Designing a minibinder against a spermidine acetyltransferase

A phenylalanine near the end of a helix is the most distinctive residue of this site, on a spermidine acetyltransferase from the Bacteroidota/Chlorobiota group. Around it lies a mostly helical surface of alanines, tyrosines and lysines, which a 72-residue minibinder covers with its first two helices and adjoining loops. All structures and binding effects described here come from computation, not experiment.

Target sequence: MKIELKEVTADNLGKISKLKVKESQQDFVAPNAYSVAQSKFYPTWICLAAYAGEEPVGFTMYGIDDADKTVWIIRMMIDGNHQGKGYGRQILTLAVEHIKNSHNCNEVFLSFVPGNDTAKRLYESFGFKDTGRVEEGEIVYRLQL

Starting binder: MDRLVGKLLRVLLTMVEGDIDVEVFKEVLRLIAKKFSKERVQELKEALEKRVDTETEYWKEVVKEFEKILSQ

Computed backbone of the complex, before any changes:
């Protein structure tokens, strides 16, 4: 099913906050309510809900790292009951498109916890490359735009 | 109450009204406490108390975390 990204609003925050990755993955990504609250401290950070039709199935957040002005996909998750349907690639495609429309940048960064092989395979298949950096225990990848 | 406090209040209120796992609420509150003074955390607690059902077990757990933060 085709994914659309929509703003997180007061009307959908409750549903988005109930989305959970598979239990085996819960140590790899922060809960969505935490991400939304965190974004309120950073003016450039944008939270988007991923919808398959009228059903929320995932979440992503992107923004600028103030320290060096690089642009990041800061968080991405798919609800455990909606995984294995190609939604991750669609969310990633749309998030990169949002970034390109919002920022004049030539590259996008992200990171993931070591051992998150599902994320690693997705990012590599999408074209992200290992930077050789580890930041706060997470492996940093980069996409050239 | 300033705009940032208002924005965070809406997130926290949504979590209470949606019965979101109280441990997630506590994580969010700890994040806020790293960025806010105790005075602003107290203001946030009072604003929530005016808007939520304070007799629930959920809220009683929340109050324990607020009090822990405010006593540090």
């Amino acid at each position: 099913m085709k994914i659309e990204l929509k703003e997180v609003t007061a009307d959908n925050l409750g549903k988005i906050s109930k989305l959970k990755v598979k239990e085996s993955q819960q140590d790899f990504v922060a809960p969505n309510a935490y991400s939304v609250a965190q974004s309120k401290f950073y003016p450039t950070w944008i939270c988007l809900a991923a919808y398959a039709g009228e059903e929320p199935v995932g979440f992503t957040m992107y923004g600028i790292d103030d320290a060096d002005k690089t642009v990041w996909i800061i968080r991405m998750m798919i609800d455990g009951n909606h995984q294995g349907k190609g939604y991750g690639r669609q969310i990633l495609t749309l998030a990169v498109e949002h970034i390109k429309n919002s920022h004049n940048c030539n590259e996008v960064f992200l990171s993931f916890v070591p051992g998150n092989d599902t994320a690693k395979r997705l990012y590599e298949s999408f074209g992200f490359k290992d930077t050789g950096r580890v930041e706060e225990g997470e492996i940093v990848y980069r996409l050239q735009l | 109450m300033d705009r940032l406090v208002g924005k965070l209040l809406r997130v926290l209120l949504t979590m209470v009204e949606g019965d979101i796992d109280v441990e997630v609420f506590k994580e969010v509150l700890r994040l806020i406490a790293k960025k806010f003074s105790k005075e602003r955390v107290q203001e946030l607690k009072e604003a929530l108390e005016k808007r939520v059902d304070t007799e629930t077990e959920y809220w009683k757990e929340v109050v324990k975390e607020f009090e822990k933060i405010l006593s540090q």

Each mutant is made from, and compared with, the working design, meaning the best one so far.

The first mutant has isoleucine in place of Val11 and glutamate in place of Gly18, both in the binder's first helix. Val11 only grazes the target's Leu13, Ala33, Val36, Ala37 and Lys40, and Gly18 brushes target Lys18. The pair is expected to enhance affinity greatly and becomes the working design. Ile11 settles against the target's Leu13, Val36, Ala37 and Lys40, while Glu18 meets target Gly14 and forms a salt bridge with target Lys18. Fuller hydrophobic packing and charge pairing could both contribute.

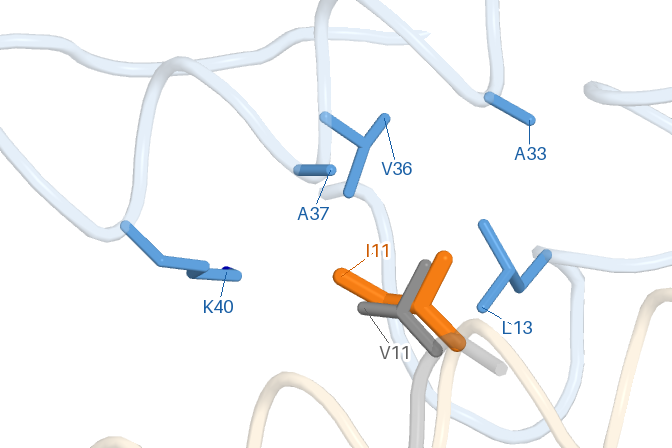
Isoleucine in place of Val11 near target Leu13, Ala33, Val36, Ala37 and Lys40, with the old side chain gray, the new one orange and the target blue. Dashes in these pictures mark polar contacts in a single prediction; the discussion ignores those that don't recur across predictions.

Next comes alanine in place of Leu8, a first-helix residue lying against the target's Ala37, Lys40 and Phe41. The modelled interface deteriorates sharply, and no reliable binding arrangement emerges. A methyl group probably cannot fill the space that leucine occupies.

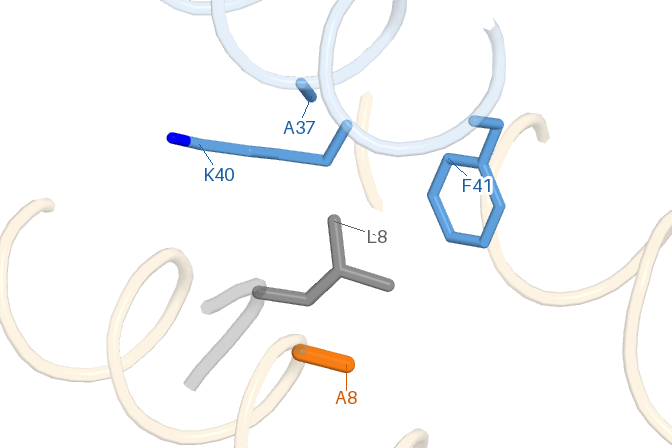
Alanine in place of Leu8, with target Ala37, Lys40 and Phe41.

In the second helix, isoleucine goes in place of Leu31, which contacts the target's Tyr34, Ala37 and Gln38. This mutant is expected to be a much weaker binder, and its position on the target is uncertain. The two side chains are the same size, so shape is the likely issue: isoleucine branches next to the backbone, leucine farther out.

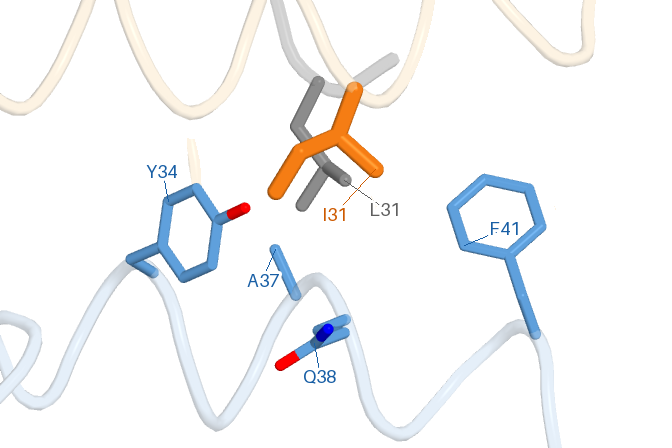
Isoleucine in place of Leu31, with target Tyr34, Ala37, Gln38 and Phe41.

Another mutant combines glycine in place of Leu8 with tryptophan in place of Glu18. The leucine covers target Ala37, Lys40 and Phe41, and the glutamate touches target Gly14 and pairs with target Lys18. Together the substitutions are expected to reduce affinity severely, with no dependable docking. Given the alanine result, the helix-destabilizing glycine could be enough, so tryptophan cannot be judged separately.

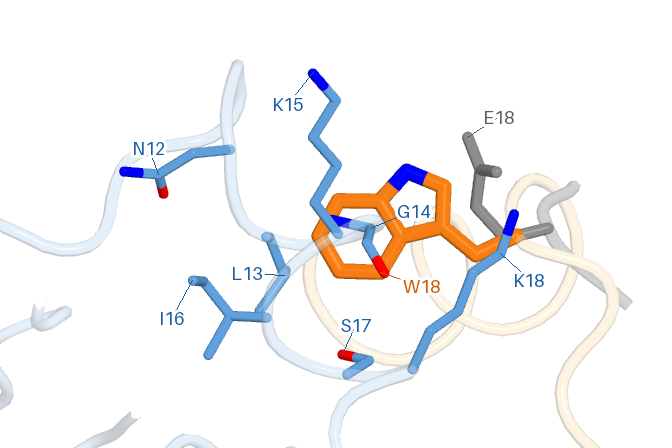
Tryptophan in place of Glu18, overlaid on the earlier design's pose, with target residues Asn12 through Lys18.

Leucine in place of Val24 is paired with aspartate in place of Glu27, both in the second helix. Val24 rests on target Pro31, while Glu27 skims that proline and target Tyr34. The modelled interface deteriorates badly. Leu24 still meets the proline, Asp27 only grazes the tyrosine, and the binder's Arg10 and Ile32 newly reach target Ala10 and Phe41, respectively. The binder may have shifted, though either substitution could be responsible.

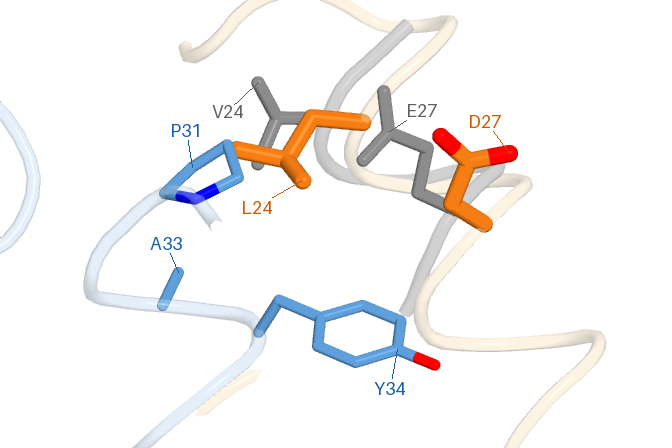
Leucine in place of Val24 and aspartate in place of Glu27, with target Pro31, Ala33 and Tyr34.

Methionine in place of Glu27 changes just that loose contact with target Pro31 and Tyr34. It is expected to enhance affinity and joins the working design. Met27 lies properly against both rings, which plausibly suit a flexible, nonpolar chain better than a carboxylate that prefers water.

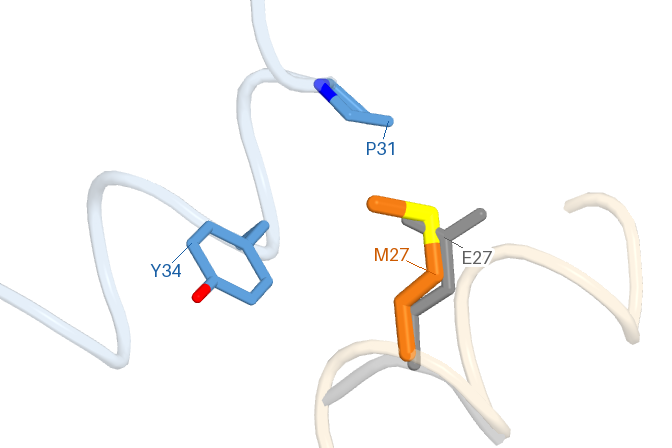
Methionine in place of Glu27, with target Pro31 and Tyr34.

Farther along that helix is valine in place of Lys35, whose side chain leans on target Phe41 and hydrogen-bonds to target Tyr42. A much weaker binder is expected. Val35 keeps the phenylalanine contact but loses the hydrogen bond, and new contacts from the binder's Val28 to target Ala37 and Leu31 to target Phe41 do not compensate. Lysine's reach and polar tip both seem useful here.

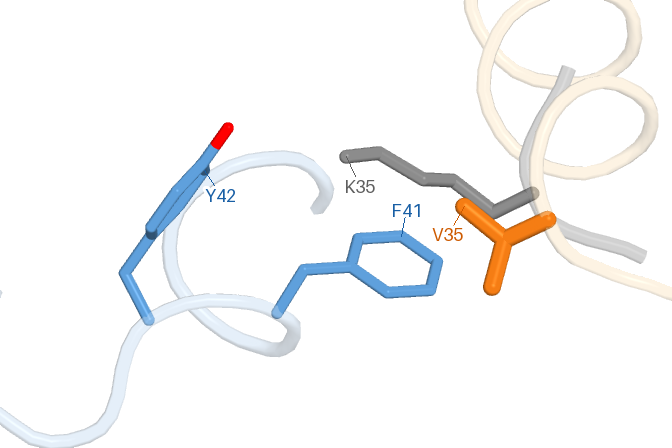
Valine in place of Lys35, with target Phe41 and Tyr42.

Phenylalanine in place of Leu31 puts a ring where leucine meets target Tyr34, Ala37 and Gln38. The modelled interface deteriorates drastically, leaving no trustworthy placement. The rigid ring may be too bulky to fit between the helices.

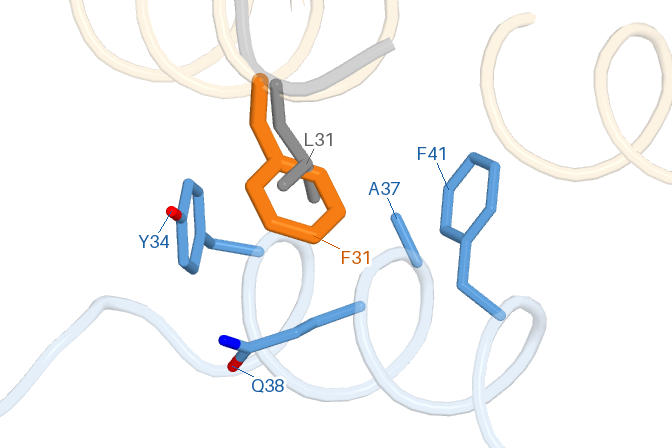
Phenylalanine in place of Leu31, overlaid on the earlier design's pose, with target Tyr34, Ala37, Gln38 and Phe41.

Then isoleucine in place of Met27 accompanies valine in place of Leu31. The methionine covers target Pro31 and Tyr34, and the leucine covers target Tyr34, Ala37 and Gln38. This is expected to reduce affinity greatly, and the complex cannot be modelled with confidence. Both newcomers branch at the beta carbon, which may cost reach and helix stability, but their effects cannot be separated.

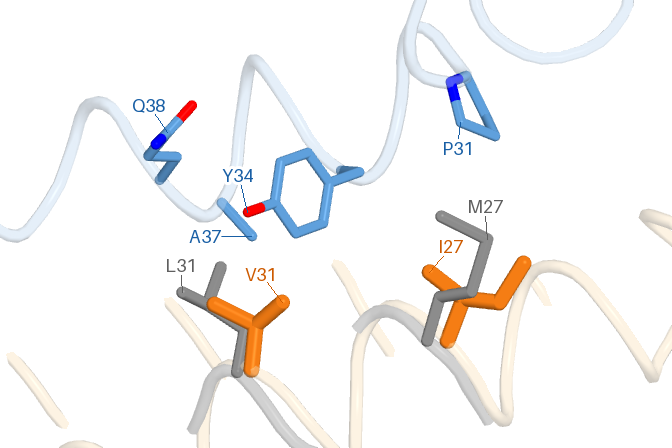
Valine in place of Leu31 and isoleucine in place of Met27, with target Pro31, Tyr34, Ala37 and Gln38.

With phenylalanine in place of Val24, the residue on target Pro31 grows considerably. The mutant is expected to be a far weaker binder. Phe24 reaches target Ala30, Pro31 and Tyr34, but contacts rearrange elsewhere: the binder's Leu4 leaves target Phe41, Lys7 leaves target Lys40, and Met15 moves from target Ala33 to Tyr34. Making room for the ring apparently displaces the first helix.

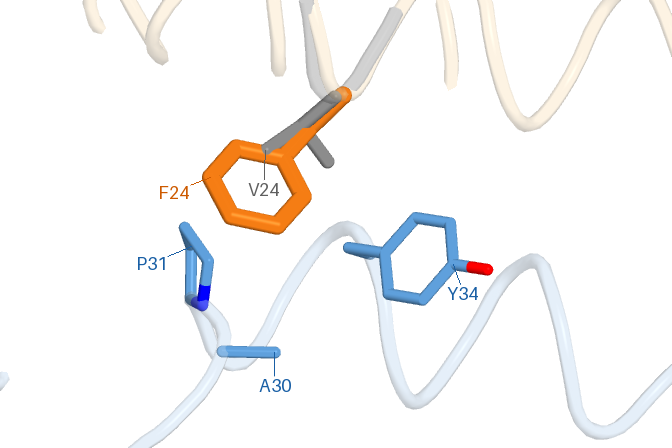
Phenylalanine in place of Val24, with the old binder overlaid on the new pose and target Ala30, Pro31 and Tyr34 drawn.

In the first helix, tryptophan is tried in place of Thr14, which touches target Leu13. The modelled interface deteriorates markedly. Trp14 spreads over target Leu13, Gly14 and Ser17, yet the binder's Ile11, Glu18 and Leu31 lose their packing with target Leu13, Lys18 and Ala37, respectively. Despite some new second-helix contacts, the large side chain seems to cost its neighbours more than it adds.

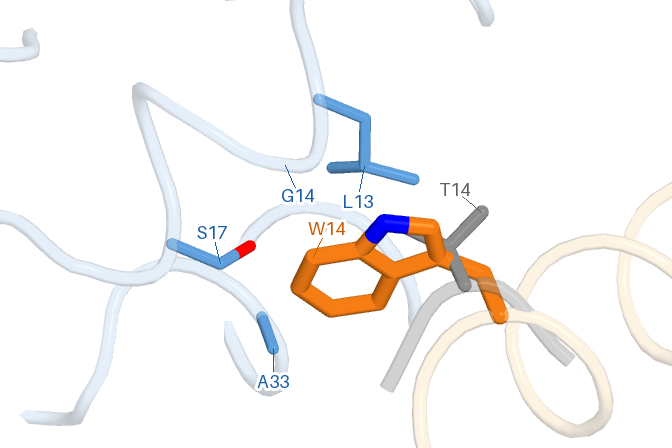
Tryptophan in place of Thr14, with target Leu13, Gly14, Ser17 and Ala33.

Tryptophan in place of Leu8 enlarges the side chain facing target Ala37, Lys40 and Phe41. A large reduction in affinity is expected, and no convincing complex forms in the prediction. Since alanine also fares poorly, this space probably calls for something close to leucine's size.

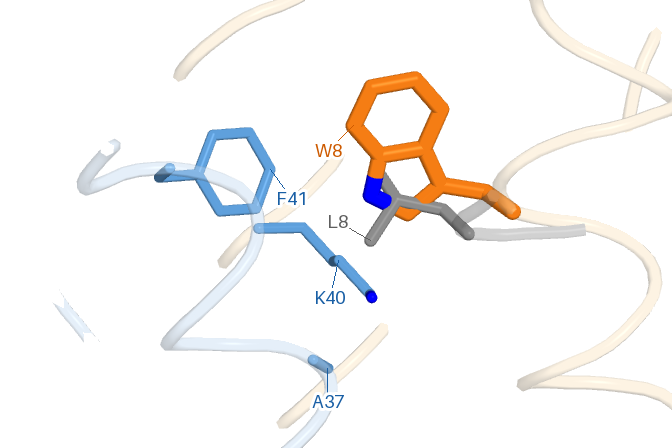
Tryptophan in place of Leu8, with target Ala37, Lys40 and Phe41.

Tyrosine in place of Leu31 again alters the contact with target Tyr34, Ala37 and Gln38. It is expected to make a much weaker binder, with no well-defined placement. The hydroxyl offers no apparent advantage over phenylalanine, consistent with too little room for a ring.

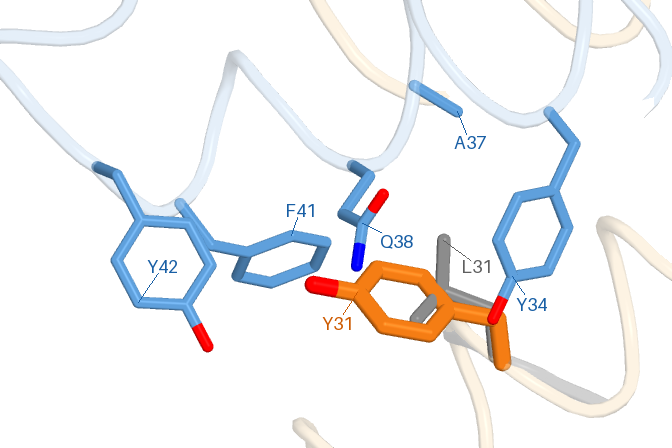
Tyrosine in place of Leu31, overlaid on the earlier design's pose, with target Tyr34, Ala37, Gln38, Phe41 and Tyr42.

In the loop after the second helix, tyrosine goes in place of Phe36, which sits against target Phe41. The modelled interface deteriorates. Tyr36 makes only glancing contact with that ring, perhaps because accommodating its hydroxyl pulls the side chain away.

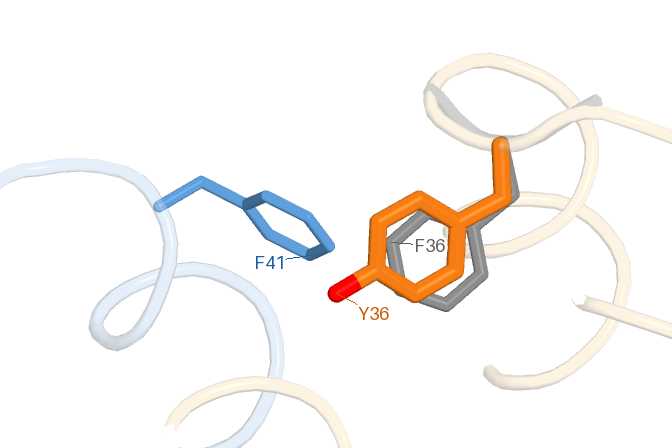
Tyrosine in place of Phe36, with target Phe41.

Glutamine in place of Lys7 changes a first-helix residue that runs alongside target Lys40. A stronger binder is expected, and the working design takes on this substitution. Gln7 keeps the same contact, so the likely benefit is the removal of repulsion between neighbouring positive charges.

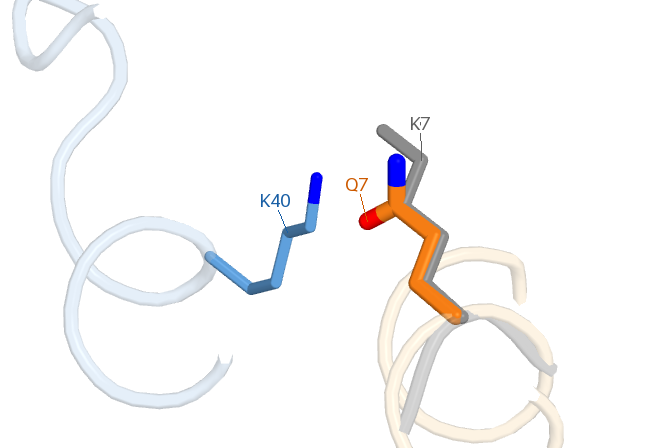
Glutamine in place of Lys7, with target Lys40.

The following mutant has valine in place of Ile11 and isoleucine in place of Leu31. Ile11 contacts target Leu13, Val36, Ala37 and Lys40, and Leu31 contacts target Tyr34, Ala37 and Gln38. The combination is expected to reduce affinity. Val11 merely brushes its surroundings and Ile31 loses target Ala37, although the binder's Val28 picks up that alanine and Ile32 reaches target Phe41. Looser packing at either position could explain the drop. It is milder than with Ile31 alone earlier, possibly because Met27 and Gln7 are now present.

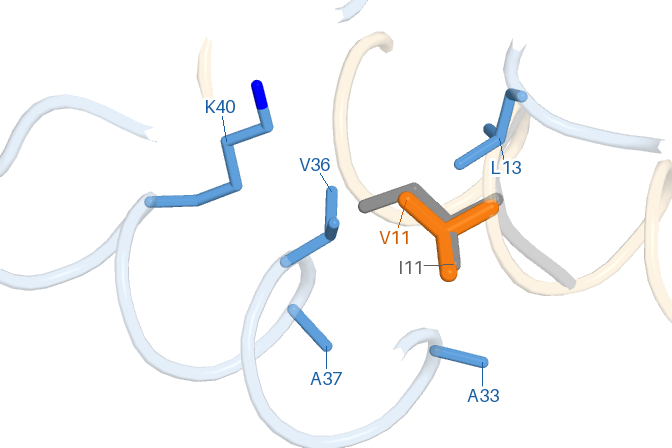
Valine in place of Ile11, with target Leu13, Ala33, Val36, Ala37 and Lys40.

Glutamate in place of Arg3, in the first helix, comes with aspartate in place of Glu57, in the fourth. Neither original residue has a lasting contact with the target. The modelled interface is essentially unchanged. The new side chains also stay clear of the target, which probably explains the tolerance.

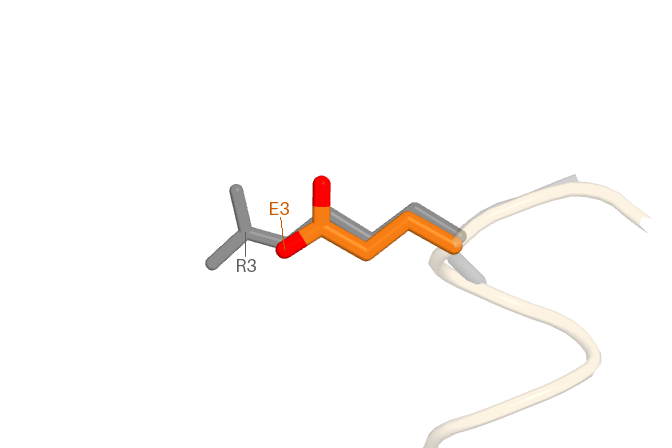
Glutamate in place of Arg3, with no target residue near enough to draw.

Lysine in place of Glu18 is combined with methionine in place of Phe36. The glutamate touches target Gly14 and forms the salt bridge to target Lys18, while the phenylalanine meets target Phe41. Affinity is expected to stay about the same, and the working design is kept. The new lysine only skims the glutamate's former partners, whereas Met36 maintains contact with target Phe41. The salt bridge may therefore matter little, unless methionine offsets its loss.

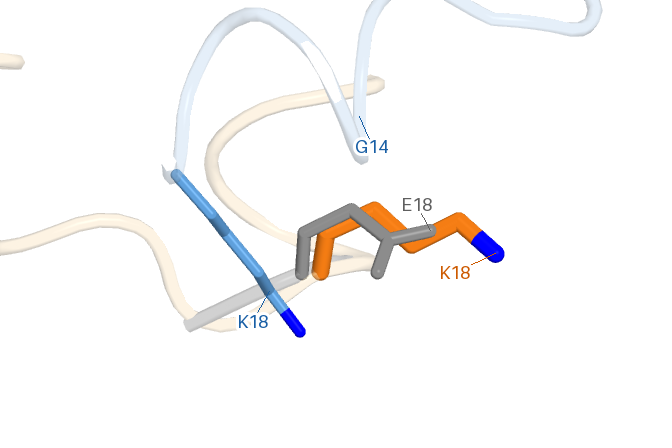
Lysine in place of Glu18, with target Gly14 and Lys18.

Leucine in place of Val24, the residue against target Pro31, is now tested alone. It is expected to give a weaker binder. Leu24 touches the same proline, so the contacts do not explain the decline, though together with the phenylalanine result it suggests limited room.

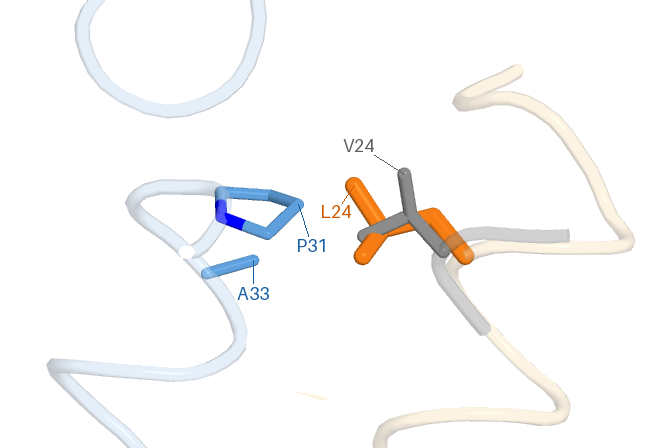
Leucine in place of Val24, with target Pro31 and Ala33.

The best design overall carries Gln7, Ile11, Glu18 and Met27. Its interface is confidently predicted, and it is expected to be a much stronger binder than the starting design.

Final binder: MDRLVGQLLRILLTMVEEDIDVEVFKMVLRLIAKKFSKERVQELKEALEKRVDTETEYWKEVVKEFEKILSQ

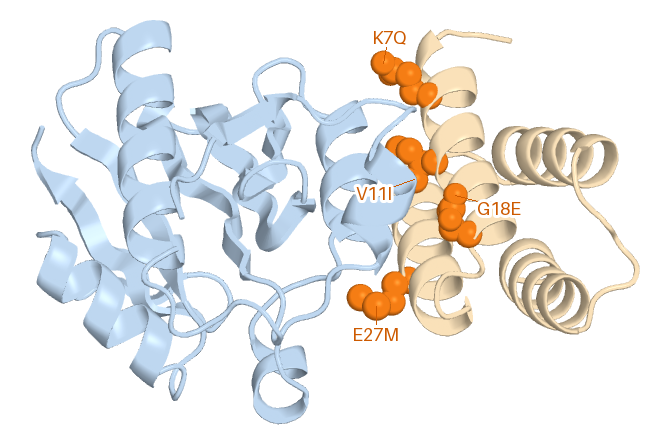
The whole final complex, with the target pale blue, the binder pale orange and the side chains that differ from the start as orange spheres.

For this target, the predictions favor closely fitted aliphatic side chains along the helix running from its Ala33 to Phe41. Binder positions 8 and 31 appear to carry the interface, and both prefer leucine to every alternative tried. Isoleucine at 11 fills the patch by target Leu13 and Val36, while methionine at 27 and a compact valine at 24 suit target Pro31, with the methionine also covering target Tyr34.

Around target Phe41, the predictions favor a nonpolar residue at binder position 36, either phenylalanine or possibly methionine, and lysine at 35 to reach target Tyr42. Beside target Lys40, neutral glutamine is preferred to lysine at binder position 7. Glutamate at 18 offers a salt bridge but may be optional.

The changes to avoid are large aromatics at binder positions 8, 14, 24 and 31, a truncated side chain at 8, beta branching at 31, valine at 35 and tyrosine at 36. In these models, added local contact helps only when the rest of the binder stays seated.